The target is a YscD cytoplasmic domain-containing protein from Gammaproteobacteria.

Target sequence: MGSAAHNRILHTITPFPLHRHFQRESRQPCPYARFIILSAPLRGLEMVLKPHKDQNHWSLGSASGVDFYIRDPGLLAYHLCIEHSEDQWMITTHPDSEGCIVNGEPMEMAVIEDGDRLIVGRFELVFLEGACT

Starting binder sequence: RIILDKVIKFKNGNLRLIINGKIYDLDFSKSDKAKAYDEDGKVIARVRRLKSGSYYIALFDGDRMLPLRVQ

Structure prediction before any mutation:
Amino acid sequence: MGSAAHNRILHTITPFPLHRHFQRESRQPCPYARFIILSAPLRGLEMVLKPHKDQNHWSLGSASGVDFYIRDPGLLAYHLCIEHSEDQWMITTHPDSEGCIVNGEPMEMAVIEDGDRLIVGRFELVFLEGACT
Amino acid sequence: RIILDKVIKFKNGNLRLIINGKIYDLDFSKSDKAKAYDEDGKVIARVRRLKSGSYYIALFDGDRMLPLRVQ
């Protein structure tokens, strides 16, 4: 239930100004929220936040048991947690991390919205909220 | 295993968390953010008071994180 995010690799991304490529008004609707990696390595990888049966949160990190596995020495085992409730998306970083950057501001915890840019470790991400939520 | 047993909200906006039977008092008088530390000095919880008046609580158990929302 969430395994599809690990297997999706977009290798044929043409170089665009990134802000134009990831604007939602020019995209087909996606039913679920997602992060898209904007930076190398893994540029174009989509991490789709599919609903869990029993929980409303997802983990990202370098441990094999996380929802969004990225093997990278700059990421903690359970580096970032994403939670959705009450029509808000929240992120928090593990206390052993140095936090993250959200739209240029250092954060340990943040509400995120459609189109927000994040830097997590060395990865730059865009958050897209999806049409159906 | 970490369990948030109870949250007590005071009229001044401060919180008391009961985590695995232990009491952690959090002060929001000067910030919308607060942390709870266990007896070893490790962060066991991080809390942010949201603009809506609810609280976002992240509990930490070793490498694991458990987010919660409290109205």

All structures and binding outcomes here are computational predictions, not experimental measurements.

## Variant 1

Pro67Gln replaces a proline in binder strand 7 that rests against target His57, Cys81 and Glu83. The variant underperforms the starting design in silico and cannot be placed reliably on the target. A longer, polar side chain may fit this patch poorly.

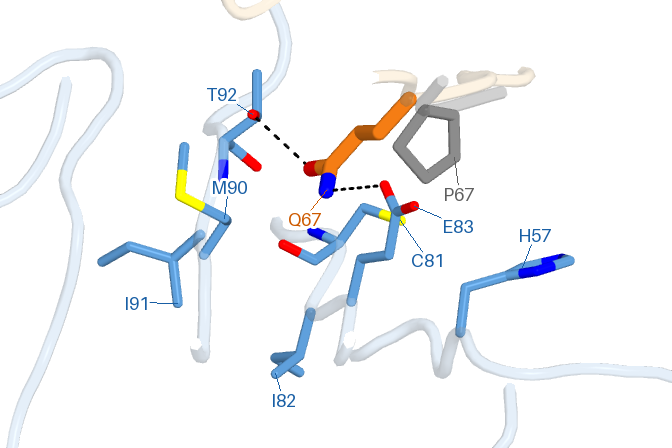
Pro67Gln, with the old side chain gray, the new one orange and target residues, including His57, Cys81 and Glu83, blue. In every panel, a dashed line is a polar contact in that particular model; the text follows the consensus of the predictions, so the two can differ.

## Variant 2

Tyr56Glu/Met65Asp/Arg69Glu makes three binder positions acidic. Tyr56, in strand 6, touches target Glu83, Met90 and Met109. In strand 7, Met65 contacts target residues Tyr78 through Cys81 and His94, while Arg69 forms salt bridges with target Glu83 and Glu86. By the model, binding is less likely than for the starting design. No dependable pose emerges, but repulsion from the target's glutamates is a plausible cause.

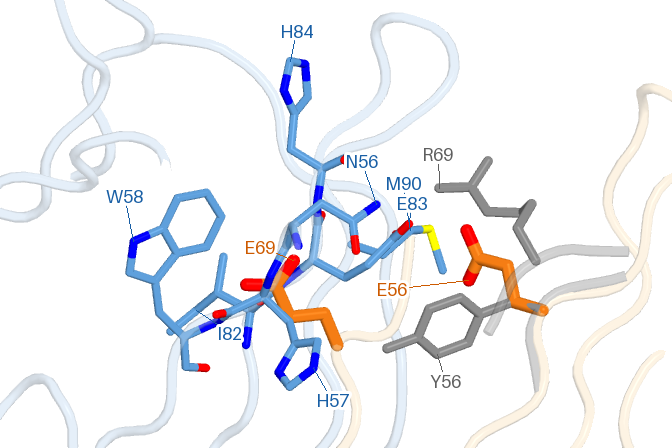
Tyr56Glu and Arg69Glu, superposed on the earlier pose, near target His57, Glu83 and Met90.

## Variant 3

Arg46Glu/Tyr56Phe/Arg69Thr alters binder Tyr56 and Arg69, both beside target Glu83, along with Arg46 in strand 5, which hydrogen-bonds to target Thr92 and the Thr93 backbone. This combination underperforms the start in silico, and its placement is uncertain. Glu46 might repel target Glu108, though the three effects cannot be separated.

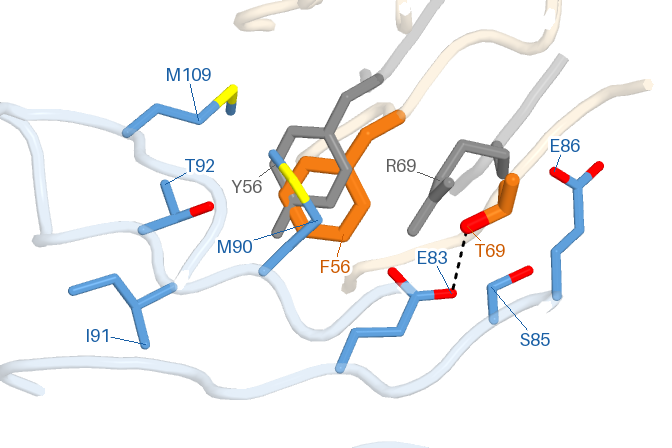
Arg69Thr and Tyr56Phe near target Glu83, Glu86, Met90 and Met109.

## Variant 4

Tyr56Trp/Arg64Ile/Pro67Val changes two binder residues touching target Glu83, plus Arg64 in strand 7, which hydrogen-bonds to target Tyr78. The model rates it less likely to bind than the start. Without a trustworthy pose, the cause remains unresolved.

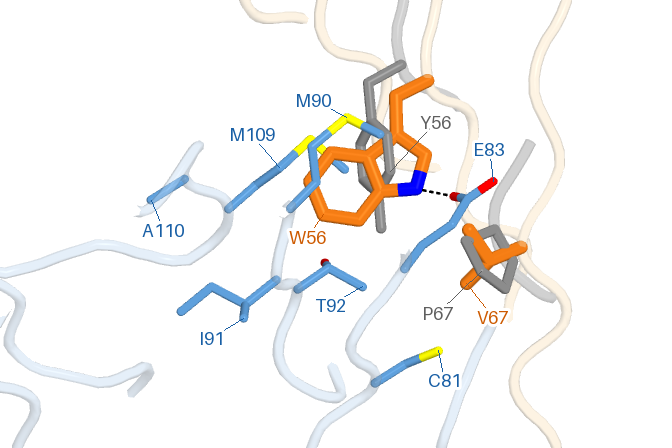
Tyr56Trp and Pro67Val near target Cys81, Glu83, Met90 and Met109.

## Variant 5

Arg46Tyr/Phe60Trp/Arg69Tyr replaces the binder arginines that engage target Thr92 and Glu83, and enlarges Phe60, a strand 6 residue lying against target Pro95. It underperforms the start in silico, with no well-defined complex. Lost salt bridges or added bulk could be responsible.

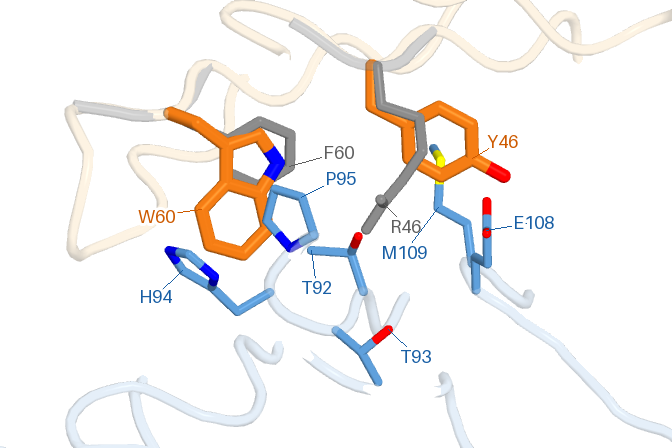
Arg46Tyr and Phe60Trp, superposed on the earlier pose, near target Thr92, Pro95 and Glu108.

## Variant 6

Tyr56His changes only the binder ring that meets target Glu83, Met90 and Met109. Predicted binding is less likely than for the start, and the pose is unreliable. The smaller, more polar histidine probably covers the two methionines less well.

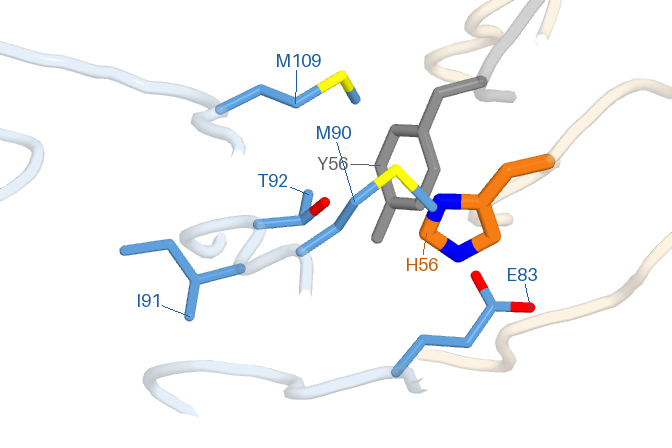
Tyr56His near target Glu83, Met90 and Met109.

## Variant 7

Arg69Tyr removes the binder arginine that pairs with target Glu83 and Glu86 and hydrogen-bonds to Ser85 and Gln88. The variant underperforms in silico, so the start remains the working design. The model cannot dock it convincingly, perhaps because a bulky, neutral ring gives up charge pairing without fitting in its place.

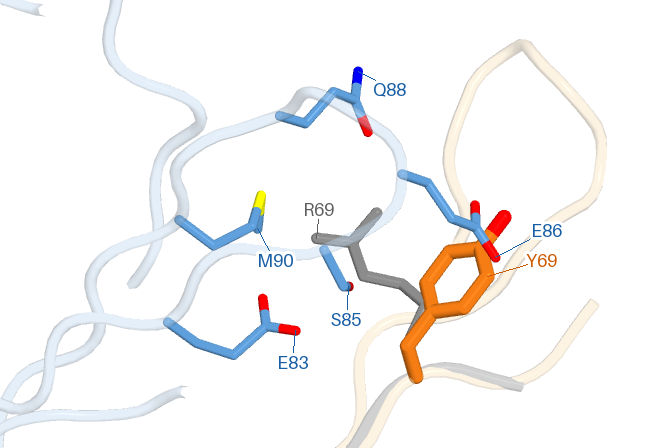
Arg69Tyr, superposed on the earlier pose, near target Glu83, Ser85, Glu86 and Gln88.

## Variant 8

Met65Ile puts a branched side chain where the binder's methionine spans target Tyr78, His79, Leu80, Cys81 and His94. It outperforms the start in silico by a wide margin and becomes the working design.

Ile65 contacts target Leu80, Cys81, Thr92 and His94. Target Thr92 also gains a hydrogen bond from binder Tyr56 and packing from Ala58. Binder Lys33 reaches target Met109, while Arg69 gives up a hydrogen bond to target Ser85. Isoleucine is less flexible than methionine and favors strands, so it may seat the sheet more snugly.

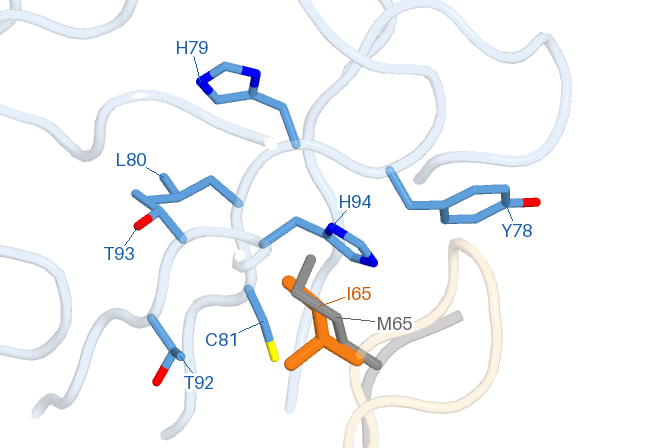
Met65Ile near target Leu80, Cys81, Thr92 and His94.

## Variant 9

Tyr56Phe/Leu68Met/Arg69Val removes the binder hydroxyl bonded to target Thr92 and the salt bridge to target Glu83. It also replaces Leu68, a strand 7 residue with no consistent target contact. The result underperforms the working design in silico.

Phe56 retains the ring's packing, Met68 and Val69 make backbone hydrogen bonds to target Glu83, and Val69 touches target Ser85 and Met90. These gains may not offset the lost polar bonds and other lost contacts, including that of binder Lys33 with target Met109.

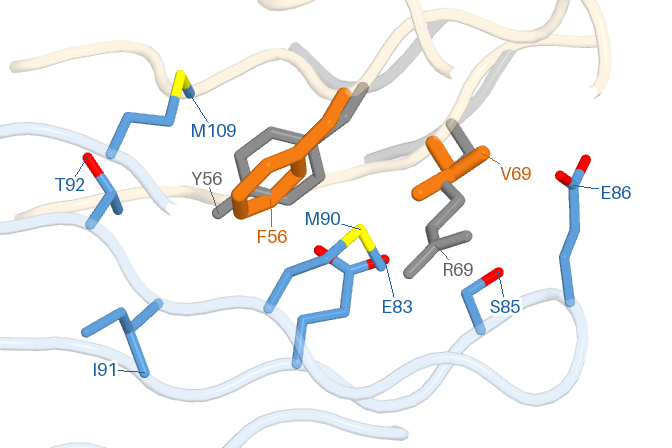
Arg69Val and Tyr56Phe near target Glu83, Ser85, Met90 and Thr92.

## Variant 10

Tyr56Trp enlarges the binder ring that lies across target Glu83, Met90 and Met109 and hydrogen-bonds to Thr92. By the model, this variant is far less likely to bind than the working design. Trp56 keeps only target Met90, and binder Ala58 and Ile65 both lose target Thr92. The indole seems too large and may push neighboring residues away.

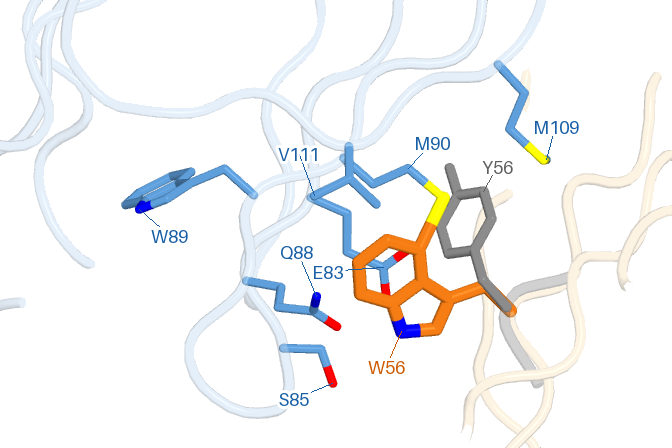
Tyr56Trp near target Glu83, Met90 and Met109.

## Variant 11

Arg48Leu/Leu68Met/Arg69Val replaces binder Arg48, which touches target Met109 from strand 5, together with the unengaged Leu68 and the salt-bridging Arg69. It outperforms the working design in silico, and all three mutations are carried forward.

Leu48 contacts target Met109 and Ala110, the Met68 backbone hydrogen-bonds to target Glu83, and Val69 rests on target Ser85. Binder Lys33 now bonds to the target's Met109 backbone, and Arg46 replaces Tyr56 as hydrogen-bond partner to target Thr92. Leucine plausibly suits its nonpolar patch, but the contrast with variant 9 could reflect either gaining Leu48 or keeping Tyr56.

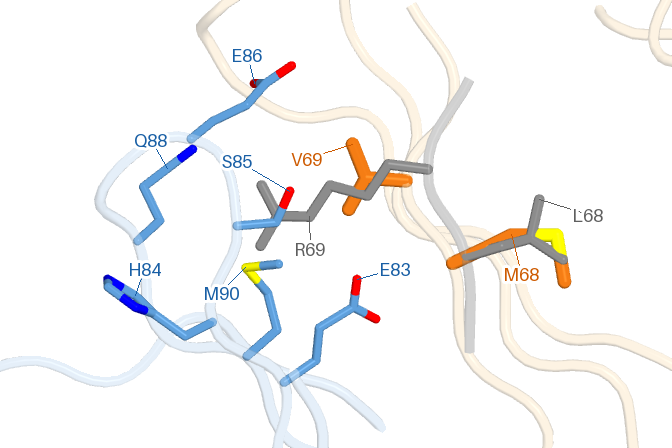
Arg69Val and Leu68Met near target Glu83, Ser85 and Glu86.

## Variant 12

Ser52Asp/Phe60Ile/Arg64Trp changes a binder loop serine that hydrogen-bonds to target Glu86, plus the residues contacting target Pro95 and Tyr78. It greatly underperforms the working design in silico and yields no credible pose. Asp52 may repel target Glu86, although either other mutation could contribute.

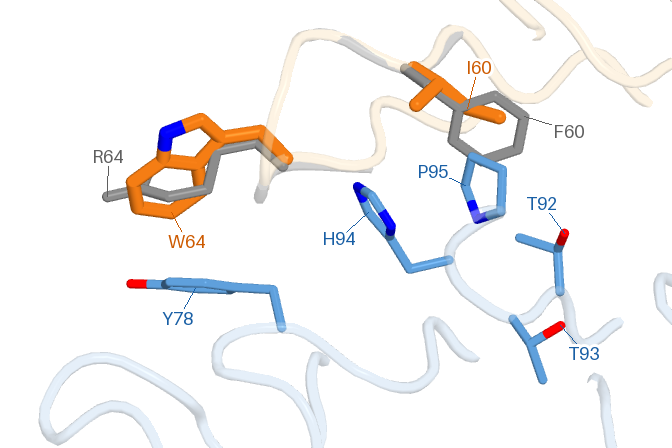
Arg64Trp and Phe60Ile, superposed on the earlier pose, near target Tyr78, His94 and Pro95.

## Variant 13

Val69Asn puts an amide where the binder's valine meets target Ser85. The model finds binding much less likely than for the working design. Asn69 only grazes target Glu83 and Ser85, and the hydrogen bonds from binder Met68 to target Glu83 and binder Gln71 to target Glu86 disappear. Asparagine has neither valine's strand preference nor arginine's reach and charge, which may loosen this end of strand 7.

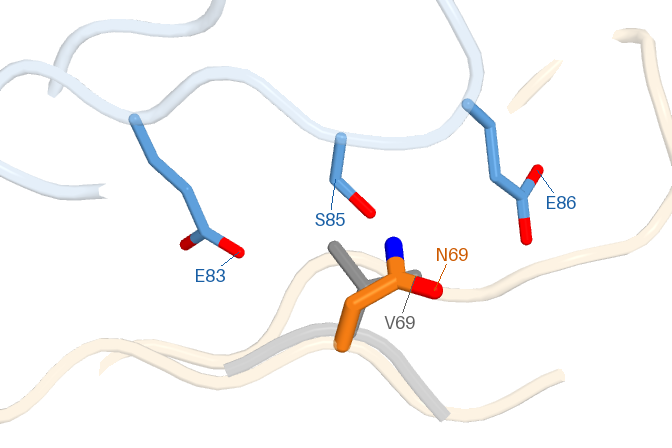
Val69Asn near target Glu83, Ser85 and Glu86, with the earlier binder superposed on the new pose.

## Variant 14

Arg64Phe replaces the binder arginine that leans on target Tyr78 and hydrogen-bonds to it. The variant performs about as well as the working design in silico and is not retained. Phe64 still contacts Tyr78, suggesting that ring packing can stand in for the hydrogen bond.

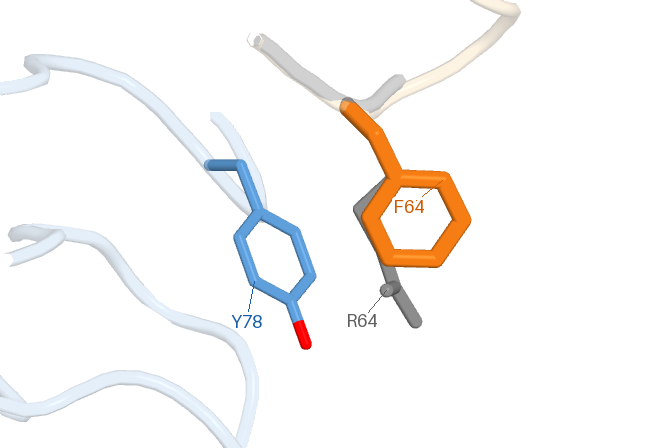
Arg64Phe beside target Tyr78.

## Variant 15

Arg46Tyr exchanges a binder arginine that hydrogen-bonds to target Thr92 and the backbones of Thr93 and Glu108. By the model, binding is about equally likely, and the working design stands. Tyr46 lies against target Thr92, Pro95, Glu108 and Met109, while binder Tyr56 regains its bond to Thr92. These contacts apparently compensate for the arginine's bonds.

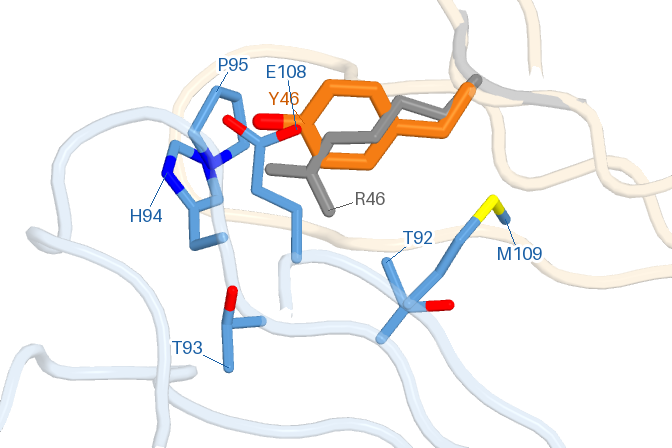
Arg46Tyr near target Thr92, Pro95, Glu108 and Met109.

## Variant 16

Asp5Glu/Tyr56Phe/Asp63Glu alters binder Asp5 in strand 1, which has no lasting target contact; Tyr56, which covers target Glu83, Met90, Ile91, Thr92 and Met109; and loop residue Asp63, which skims target Ala77, Tyr78 and His94. The variant roughly matches the working design in silico and is not adopted.

Phe56 keeps the same partners, and Glu63 contacts target Tyr78. The tyrosine hydroxyl, no longer bonded to target Thr92 in the working design, appears dispensable in this combination.

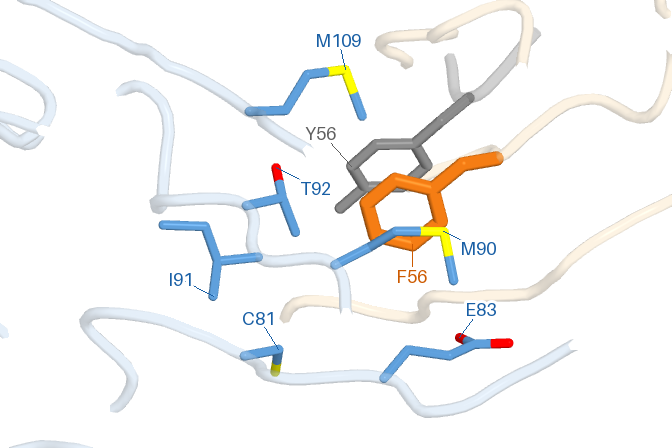
Tyr56Phe near target Glu83, Met90, Thr92 and Met109.

## Variant 17

Lys33Glu reverses the charge of a binder strand 4 residue that hydrogen-bonds to the target's Met109 backbone. In silico, it underperforms the working design by a large margin. Glu33 scarcely reaches Met109, and binder Arg46 loses its bond to target Thr92. Glutamate cannot donate lysine's hydrogen bond and may also be repelled by target Glu108.

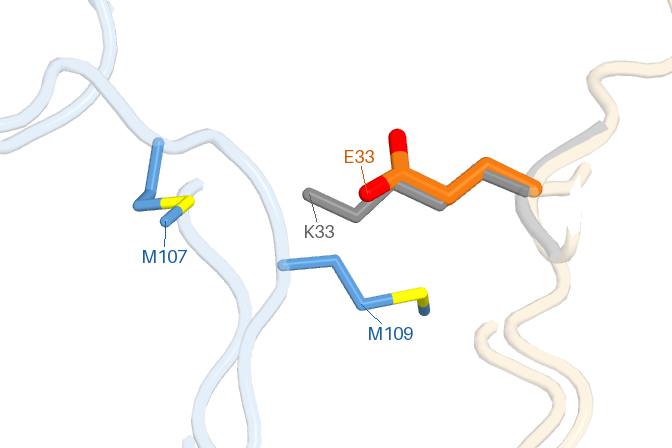
Lys33Glu near target Met107 and Met109.

## Final design and target preferences

The best design overall is variant 11, which carries Arg48Leu/Met65Ile/Leu68Met/Arg69Val relative to the start. By the model, it is far more likely to bind than the starting design, and its interface is predicted with confidence.

Final binder sequence: RIILDKVIKFKNGNLRLIINGKIYDLDFSKSDKAKAYDEDGKVIARVLRLKSGSYYIALFDGDRILPMVVQ

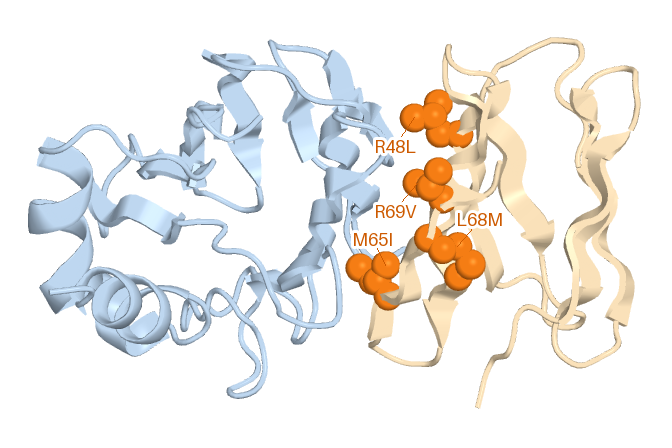
The final complex, with the target pale blue, the binder pale orange and side chains that differ from the start shown as orange spheres.

The predictions favor a binder sheet with a closely fitted nonpolar center. Isoleucine at position 65, against target Leu80, Cys81 and His94, gives the clearest single gain. Position 56 suits a six-membered aromatic ring over target Met90 and Met109, and proline is preferred to glutamine at 67. Leu48, Met68 and Val69 are favored as a group, adding packing on target Ala110 and a backbone bond to target Glu83.

Around this center, the model favors Lys33 as a hydrogen-bond donor to the target's Met109 backbone. Binder position 46 accepts arginine or tyrosine, and position 64 arginine or phenylalanine. The predictions disfavor histidine or tryptophan at 56, asparagine or tyrosine at 69, and glutamate at 33. Other acidic residues facing target Glu83, Glu86 or Glu108 also look unfavorable, although that evidence comes only from combined mutations.